User: What surface does this nanobody cover on its target, a RES domain-containing protein from Nocardioides aurantiacus?

Target: MAQDLIGSGTVLESPEHGPQLCWAVMQSNPPQGRGPDITNWDWSKVTGHESVDGTTWGDLTVVGTYAAGALTLTRPPTREPLESLQRRPDGAPPLDRAGHRAWGTPSTAADQRRVTNDELQRIAREVFAVPGAVMSAPGFRCVDLLVAHDDGTLQRELDQRYQPGIVRVTSALQTY

Starting nanobody: EVQLVESGGGLVQAGGSLRLSCVASGITIGGYNMAWYRQPPGNERDWVATIWFSVKQYADSVKGRFTVSRDNAKNTLYLQMNSLEPEDTATYYCWDYNHDIWGQGTLVTVSS

Modelled complex:
Amino acid sequence: MAQDLIGSGTVLESPEHGPQLCWAVMQSNPPQGRGPDITNWDWSKVTGHESVDGTTWGDLTVVGTYAAGALTLTRPPTREPLESLQRRPDGAPPLDRAGHRAWGTPSTAADQRRVTNDELQRIAREVFAVPGAVMSAPGFRCVDLLVAHDDGTLQRELDQRYQPGIVRVTSALQTY
Amino acid sequence: EVQLVESGGGLVQAGGSLRLSCVASGITIGGYNMAWYRQPPGNERDWVATIWFSVKQYADSVKGRFTVSRDNAKNTLYLQMNSLEPEDTATYYCWDYNHDIWGQGTLVTVSS
């Protein structure tokens, strides 16, 4: 049932929270960030991590399953870059025609709803409440929403709620 | 005022490598959601890779061969393309989601 997902980021544990995989990390010392909890994290199996003032962190690539807002590792974490662990799937077409389109340009009558910058900011705040939201930002004519993982269900729900082309969902974790 | 300029395209033999650059001006690209797309001759633009903060995503067709990266000091987005195949022949564009701005494109031709 649960599919392995892969992602790279900063695994960060602080006095405020247990180990989390963070993607939008503030450049401070120690760094600050938030992301999904990692249910089976073990710093003793990691090298090269840093600790300052009760915060421990390291840049790592992880593979695991994502459920109920948390990541459970199915492979040891690694310092290898994400790209070194990915492979073209068997039978993958030479061109990827899956519906990844440039967002922010309405092209049909159903997509012709014009939104103001104020409306985009309101929508960005509203969608940040979805489970697994990492970041939302108003952009040109649409809202970009970063979540830990979406299998397409969230994107479809937001297209129904706000019309297609208004909210673009981006998953931080990809299928492995 | 905001511009993206791609460079680094050219003719390369199959199995070879190229590094594309996308230099931004008029904005600081920091943690912006940016992407590479490609348009093969006679076809629509296809998504290649996305970078947003430390999140990177790749199209299935390029996984294991292409790497997207960003150098904030140079305000530049990169696409490292290895193990190139004739099917990678296309005009490559960088794209800034936040401003919906495209570069002019750089042509990559992979010969057998």

Model: It covers a largely hydrophobic patch around target Trp23, Met135 and Leu146, and reaches loops and helices bearing Glu83, Arg97 and Phe140. All structures and binding effects here are predicted, not measured. Numbering is sequential along each chain, with no antibody scheme.

User: I'm thinking about Trp52 to Asp and Ser54 to Tyr in the binder's CDR2. Worth it?

Model: Probably not; binding is predicted to fall sharply. Trp52 rests against target Met135, Asp144, Leu145, Leu146 and Thr170, while Ser54 hydrogen-bonds to the target's Trp23 backbone. The variant cannot be placed reliably. A small, charged side chain plausibly suits that greasy patch poorly, but either replacement could be responsible.

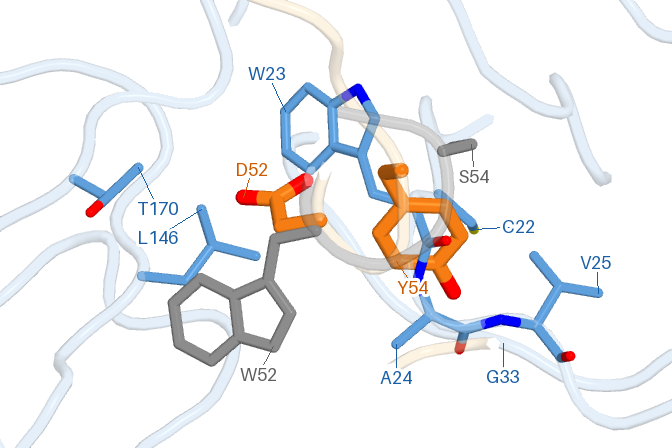
Trp52 to Asp and Ser54 to Tyr overlaid on the earlier pose near target Trp23 and Leu146, with old side chains gray, new ones orange and target residues blue. Here and below, any dashes link polar atoms that lie close in one sampled model; a bond that most other predictions lack is treated as absent in the text.

User: Do Ser54 to Thr and Tyr58 to Gln make the association less stable?

Model: Yes, it is predicted to be far less stable than at the start. Tyr58, in CDR2, both lies against target Glu83 and hydrogen-bonds to it. No dependable binding mode emerges for the variant, so the fate of those contacts and of Ser54's hydrogen bond is unclear.

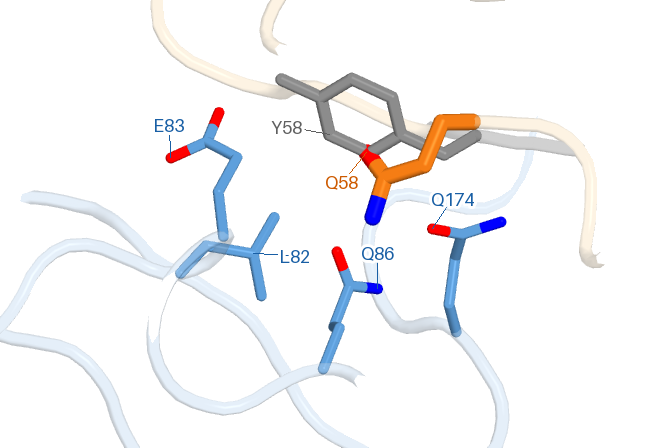
Tyr58 to Gln overlaid on the earlier pose, beside target Glu83 and Gln86.

User: Does Ser54 to Gln with Asp100 to Leu favour binding or disfavour it?

Model: Neither, the prediction suggests. Gln54 touches target Trp23, bonds to it backbone to backbone, and reaches target Thr10 with a hydrogen bond. In CDR3, Leu100 gives up the aspartate's contact with target Phe140. A gain and a loss may cancel. The starting sequence remains the working design.

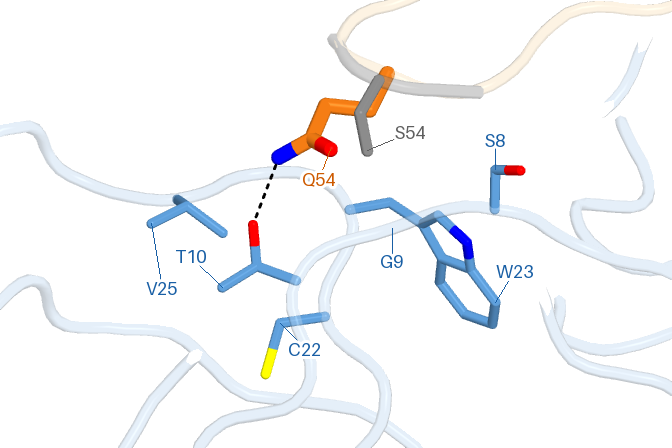
Ser54 to Gln, with target Thr10 and Trp23.

User: Does Tyr58 to Gln alone reduce binding?

Model: Yes, it greatly reduces predicted binding, again leaving no trustworthy pose. This replacement is therefore enough to account for the earlier pair's decline. Glutamine can hydrogen-bond too, so the tyrosine ring's reach and packing against target Glu83 probably matter.

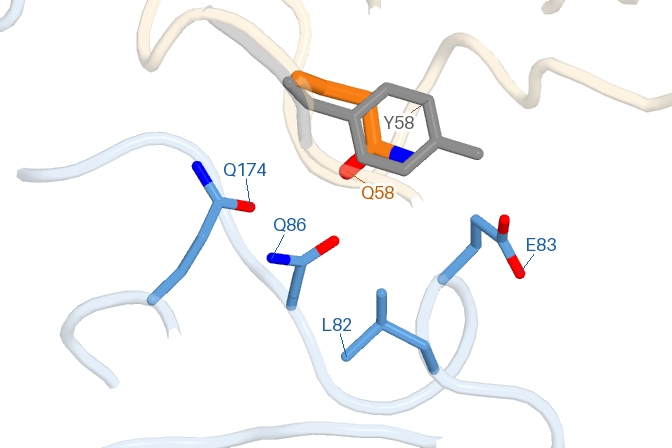
Tyr58 to Gln superimposed on the earlier pose, near target Leu82 and Glu83.

User: What about Ser54 to Met with Asn98 to Gln? Worth it?

Model: Probably, yes. A gain in binding is predicted, and both enter the working design. Met54 lies against target Gly9 and Trp23, with a main-chain hydrogen bond to the latter. In CDR3, Gln98 keeps the asparagine's backbone bond to target Phe140. Methionine's added nonpolar contact is a plausible cause, though neither replacement is tested alone.

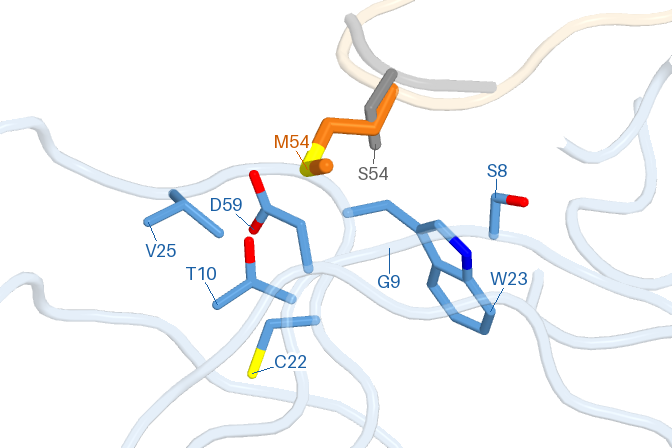
Ser54 to Met, with target Gly9 and Trp23.

User: Do Trp52 to Tyr and Ala59 to Leu make the complex less stable?

Model: Yes, the modelled complex is far less stable, with no convincing placement. In the working design, Trp52 covers the patch around target Met135 and Leu146, and Ala59 touches target Asp96. Tyrosine may cover too little, leucine may crowd its neighbours, or both.

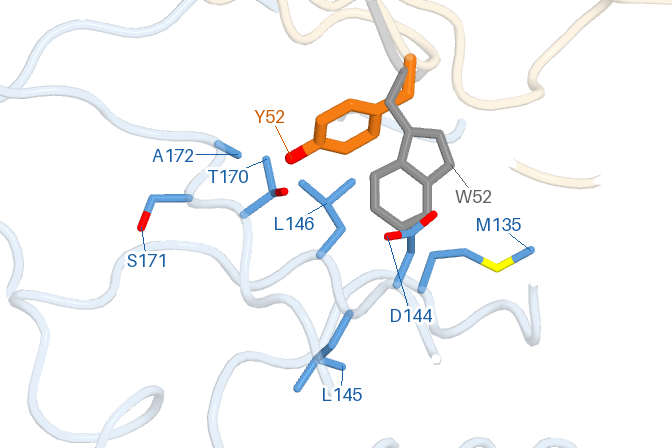
Trp52 to Tyr overlaid on the earlier pose, near target Met135 and Leu146.

User: Does Val55 to Leu favour binding or disfavour it?

Model: It strongly disfavours predicted binding. Val55, in CDR2, nestles among target Trp23, Leu146 and Ala172, whereas the leucine variant finds no reliable fit. Both residues are hydrophobic, which suggests that this site selects for valine's shorter, beta-branched shape.

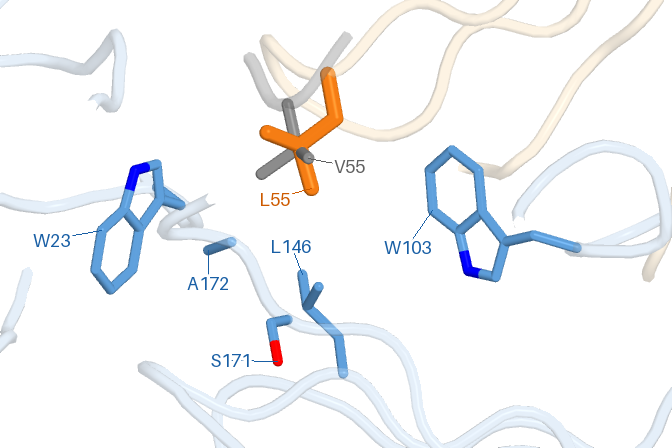
Val55 to Leu, with target Trp23, Leu146 and Ala172.

User: Do Phe53 to Arg and Lys56 to Arg reduce binding?

Model: Yes, a large reduction is predicted, and the pose becomes uncertain. Phe53 sits on target Ala24 and Met135, and Lys56 forms a salt bridge with target Glu83 and a backbone hydrogen bond to target Gln174. Arg53 would bring charge to a nonpolar surface, while Arg56 keeps the charge but alters its geometry. Their effects cannot be separated.

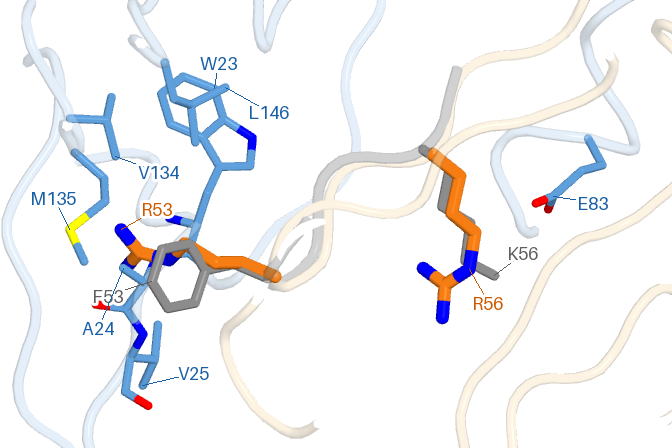
Phe53 to Arg and Lys56 to Arg overlaid on the earlier pose, with target Ala24, Glu83 and Met135.

User: Is Thr50 to Gln with Tyr97 to Ser worth making?

Model: Probably, yes. Binding is predicted to improve, and the working design takes both. Thr50 in CDR2 has no lasting target contact, but the longer Gln50 hydrogen-bonds to target Thr170. In CDR3, Ser97 trades the tyrosine's packing against target Arg168 for a hydrogen bond to target Asp144. Better polar matching at either site could explain the gain.

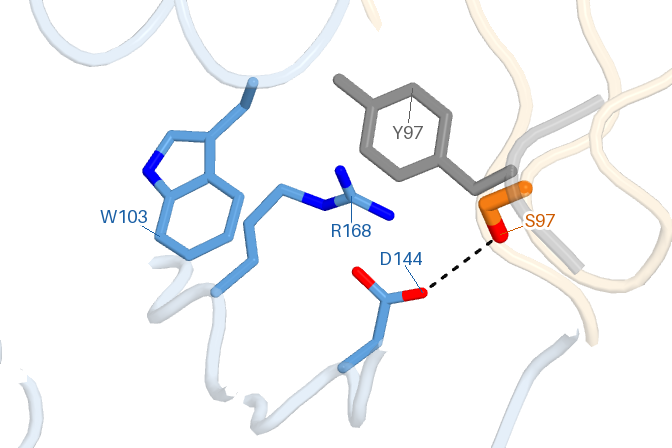
Tyr97 to Ser, with target Asp144 and Arg168.

User: Does Asp100 to Leu on its own make the association less stable?

Model: Yes, much less stable in the prediction. The binder shifts, and Leu100 meets target Pro138 instead of Phe140. Hydrogen bonds from binder Asn33 to target Asp144 and from binder Gln50 to target Thr170 disappear, as does Ala59's contact with target Asp96. The same replacement is tolerated alongside Gln54 in the starting design, so its cost seems to depend on context.

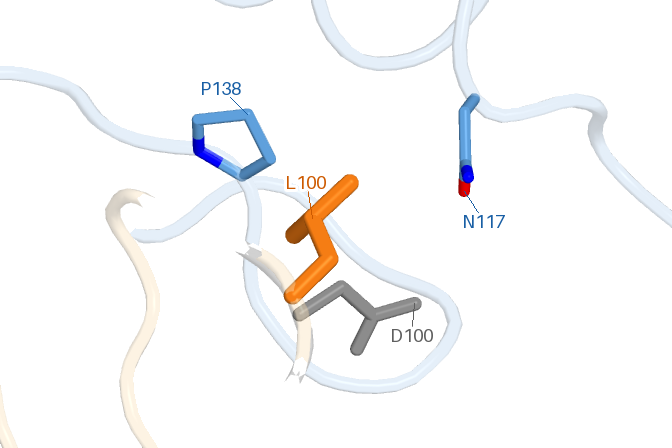
Asp100 to Leu near target Asn117 and Pro138, with the old binder overlaid on the new pose.

User: Does Ser97 to Asp together with Asp100 to Leu favour binding or disfavour it?

Model: It disfavours it, by prediction. Asp97 gains a salt bridge to target Arg168 but puts negative charge beside target Asp144, the serine's former partner. Leu100 stays on target Phe140 here. The hydrogen bonds from binder Asn33 and Gln50 vanish again, along with binder Trp95's contact with target Arg168. Repulsion may contribute, but the leucine is already costly alone.

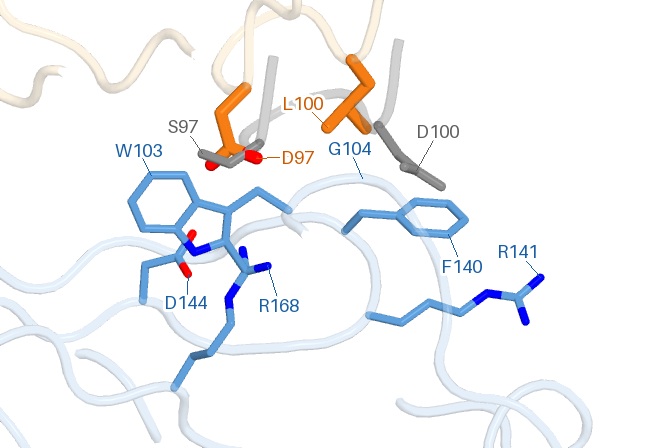
Ser97 to Asp and Asp100 to Leu, with target Phe140, Asp144 and Arg168.

User: Do Gln50 to Asn and Gln98 to Val reduce binding?

Model: No, predicted binding holds, and the working design stays as it is. Asn50 leaves target Thr170 for target Trp103, which binder Asn33, Ala35 and Trp47 now also touch. Val98 loses the backbone bond to target Phe140 and only grazes that loop. Binder Gln57 and Trp102 let go of target Ser171 and Gly104, respectively. New packing may offset these losses.

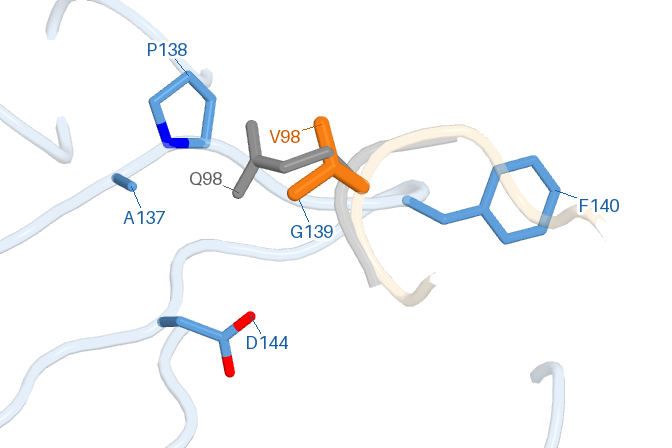
Gln98 to Val, with target Pro138, Gly139 and Phe140.

User: I'm considering Gln57 to Ser and Ala59 to His. Worth it?

Model: Probably not; binding is expected to fall. Gln57 hydrogen-bonds to the target's Ser171 backbone and leans on its Gln174, while the shorter serine bonds only to Gln174. His59 skims target Leu95 in place of the alanine's contact with target Asp96, and binder Asp60 loses its backbone bond to that same residue. This stretch seems to sit less snugly, despite a new contact between binder Lys63 and target Gln86.

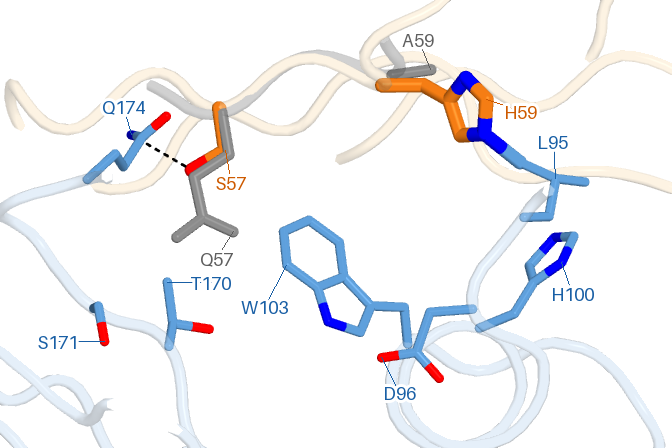
Gln57 to Ser and Ala59 to His, with target Asp96, Ser171 and Gln174.

User: Does Phe53 to Trp make the association less stable?

Model: No, computed stability is about the same, and the working design keeps phenylalanine. The larger ring still rests on target Ala24 and Met135, though no longer on Trp23. This spot apparently accepts either aromatic without rewarding the extra size.

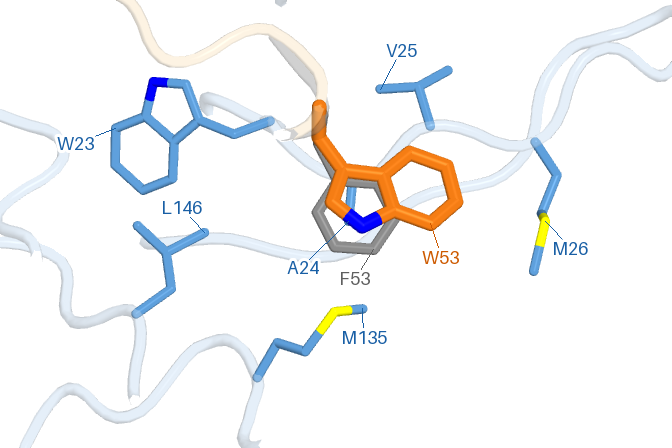
Phe53 to Trp, with target Trp23, Ala24 and Met135.

User: Does Ser97 to Thr with Asp100 to Ser favour binding or disfavour it?

Model: It is predicted to disfavour it. Thr97 still hydrogen-bonds to target Asp144 and Ser100 still touches target Phe140, so the direct contacts don't explain the decline. Indirect losses might: binder Asn33, Ala59 and Trp95 lose their respective contacts with target Asp144, Asp96 and Arg168.

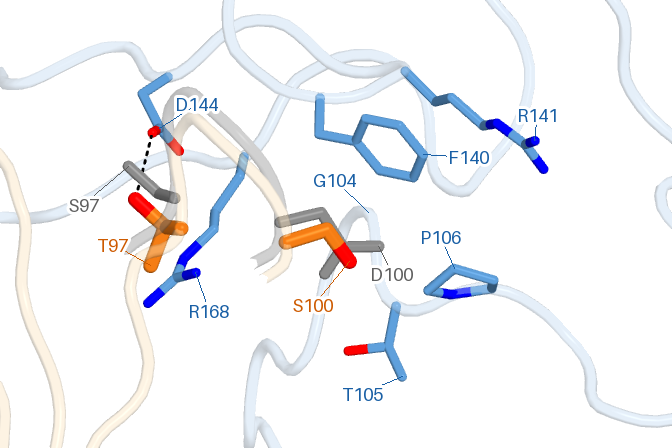
Ser97 to Thr and Asp100 to Ser, with target Phe140 and Asp144.

User: Does Trp95 to Val reduce binding?

Model: No, it increases predicted binding and joins the working design. Trp95, in CDR3, presses against target Arg168, whereas valine has no persistent target contact. Binder Ser97 exchanges its bond to target Asp144 for a backbone hydrogen bond with Arg168. Removing the bulky ring may let the loop settle more comfortably.

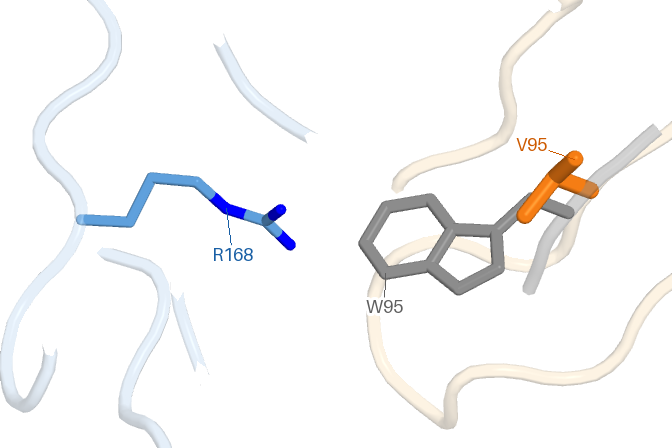
Trp95 to Val, with target Arg168.

User: Would Gln50 to Val with Tyr58 to His be worthwhile?

Model: Probably not; a steep fall in binding is predicted. Val50 cannot keep the hydrogen bond to target Thr170 and meets target Trp103, while binder Trp47 moves from target His100 to Trp103. His58 only brushes target Glu83 and Gln86, losing the tyrosine's hydrogen bond and close packing. That fits the earlier sensitivity of binder position 58, though valine may share the blame.

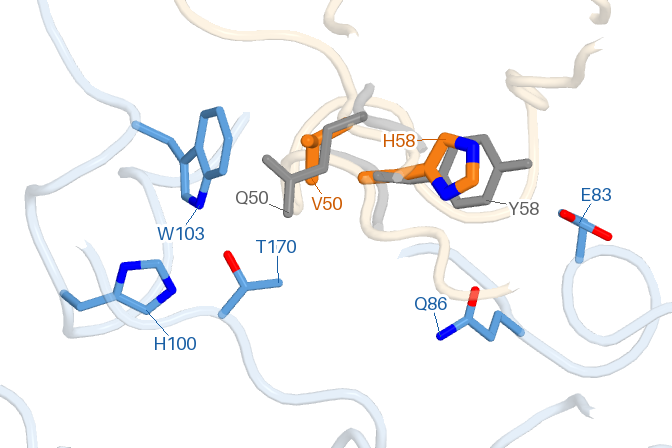
Tyr58 to His and Gln50 to Val, with target Glu83, Trp103 and Thr170.

User: Does Lys56 to Tyr make the association less stable?

Model: Yes, it is predicted to become far less stable. Tyr56 keeps the backbone bond to target Gln174 but loses the salt bridge to target Glu83. The bridge from binder Asp46 to target Arg97 also goes, and a new backbone bond between binder Ser61 and target Arg88 apparently cannot compensate. Charge pairing with Glu83 probably matters.

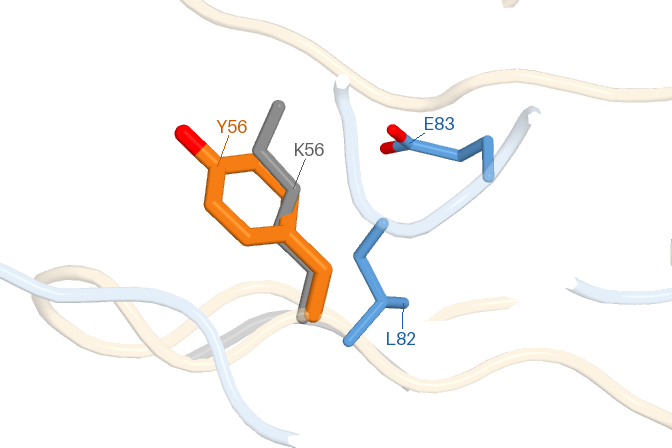
Lys56 to Tyr, with target Leu82 and Glu83.

User: Which design comes out best, and what does this target want from a binder?

Model: The best carries Thr50 to Gln, Ser54 to Met, Trp95 to Val, Tyr97 to Ser and Asn98 to Gln. It is predicted to bind far better than the start, with a confidently modelled interface.

Final nanobody: EVQLVESGGGLVQAGGSLRLSCVASGITIGGYNMAWYRQPPGNERDWVAQIWFMVKQYADSVKGRFTVSRDNAKNTLYLQMNSLEPEDTATYYCVDSQHDIWGQGTLVTVSS

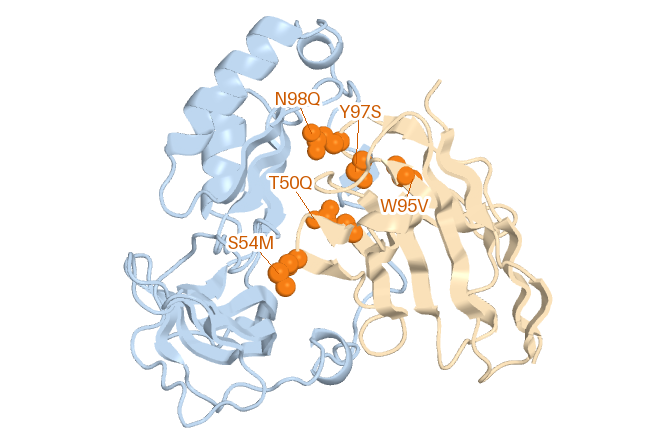
The whole final complex, with the target pale blue, the binder pale orange and side chains that differ from the start as orange spheres.

The predictions favour an interface carried by the binder's CDR2: Trp52, an aromatic at 53 and compact Val55 on the hydrophobic patch, with Lys56 and Tyr58 engaging target Glu83. They also favour binder Met54 with Gln98, and Gln50 with Ser97, each supported only as a pair. In CDR3, they prefer valine to tryptophan at 95 and favour keeping Asp100.

They argue against lengthening binder Val55, removing the charge at 56 or replacing Tyr58. Less directly, they discourage putting charge on the hydrophobic patch, placing an acid beside target Asp144, or making CDR3 replacements that cost binder Asn33 its hydrogen bond to that residue.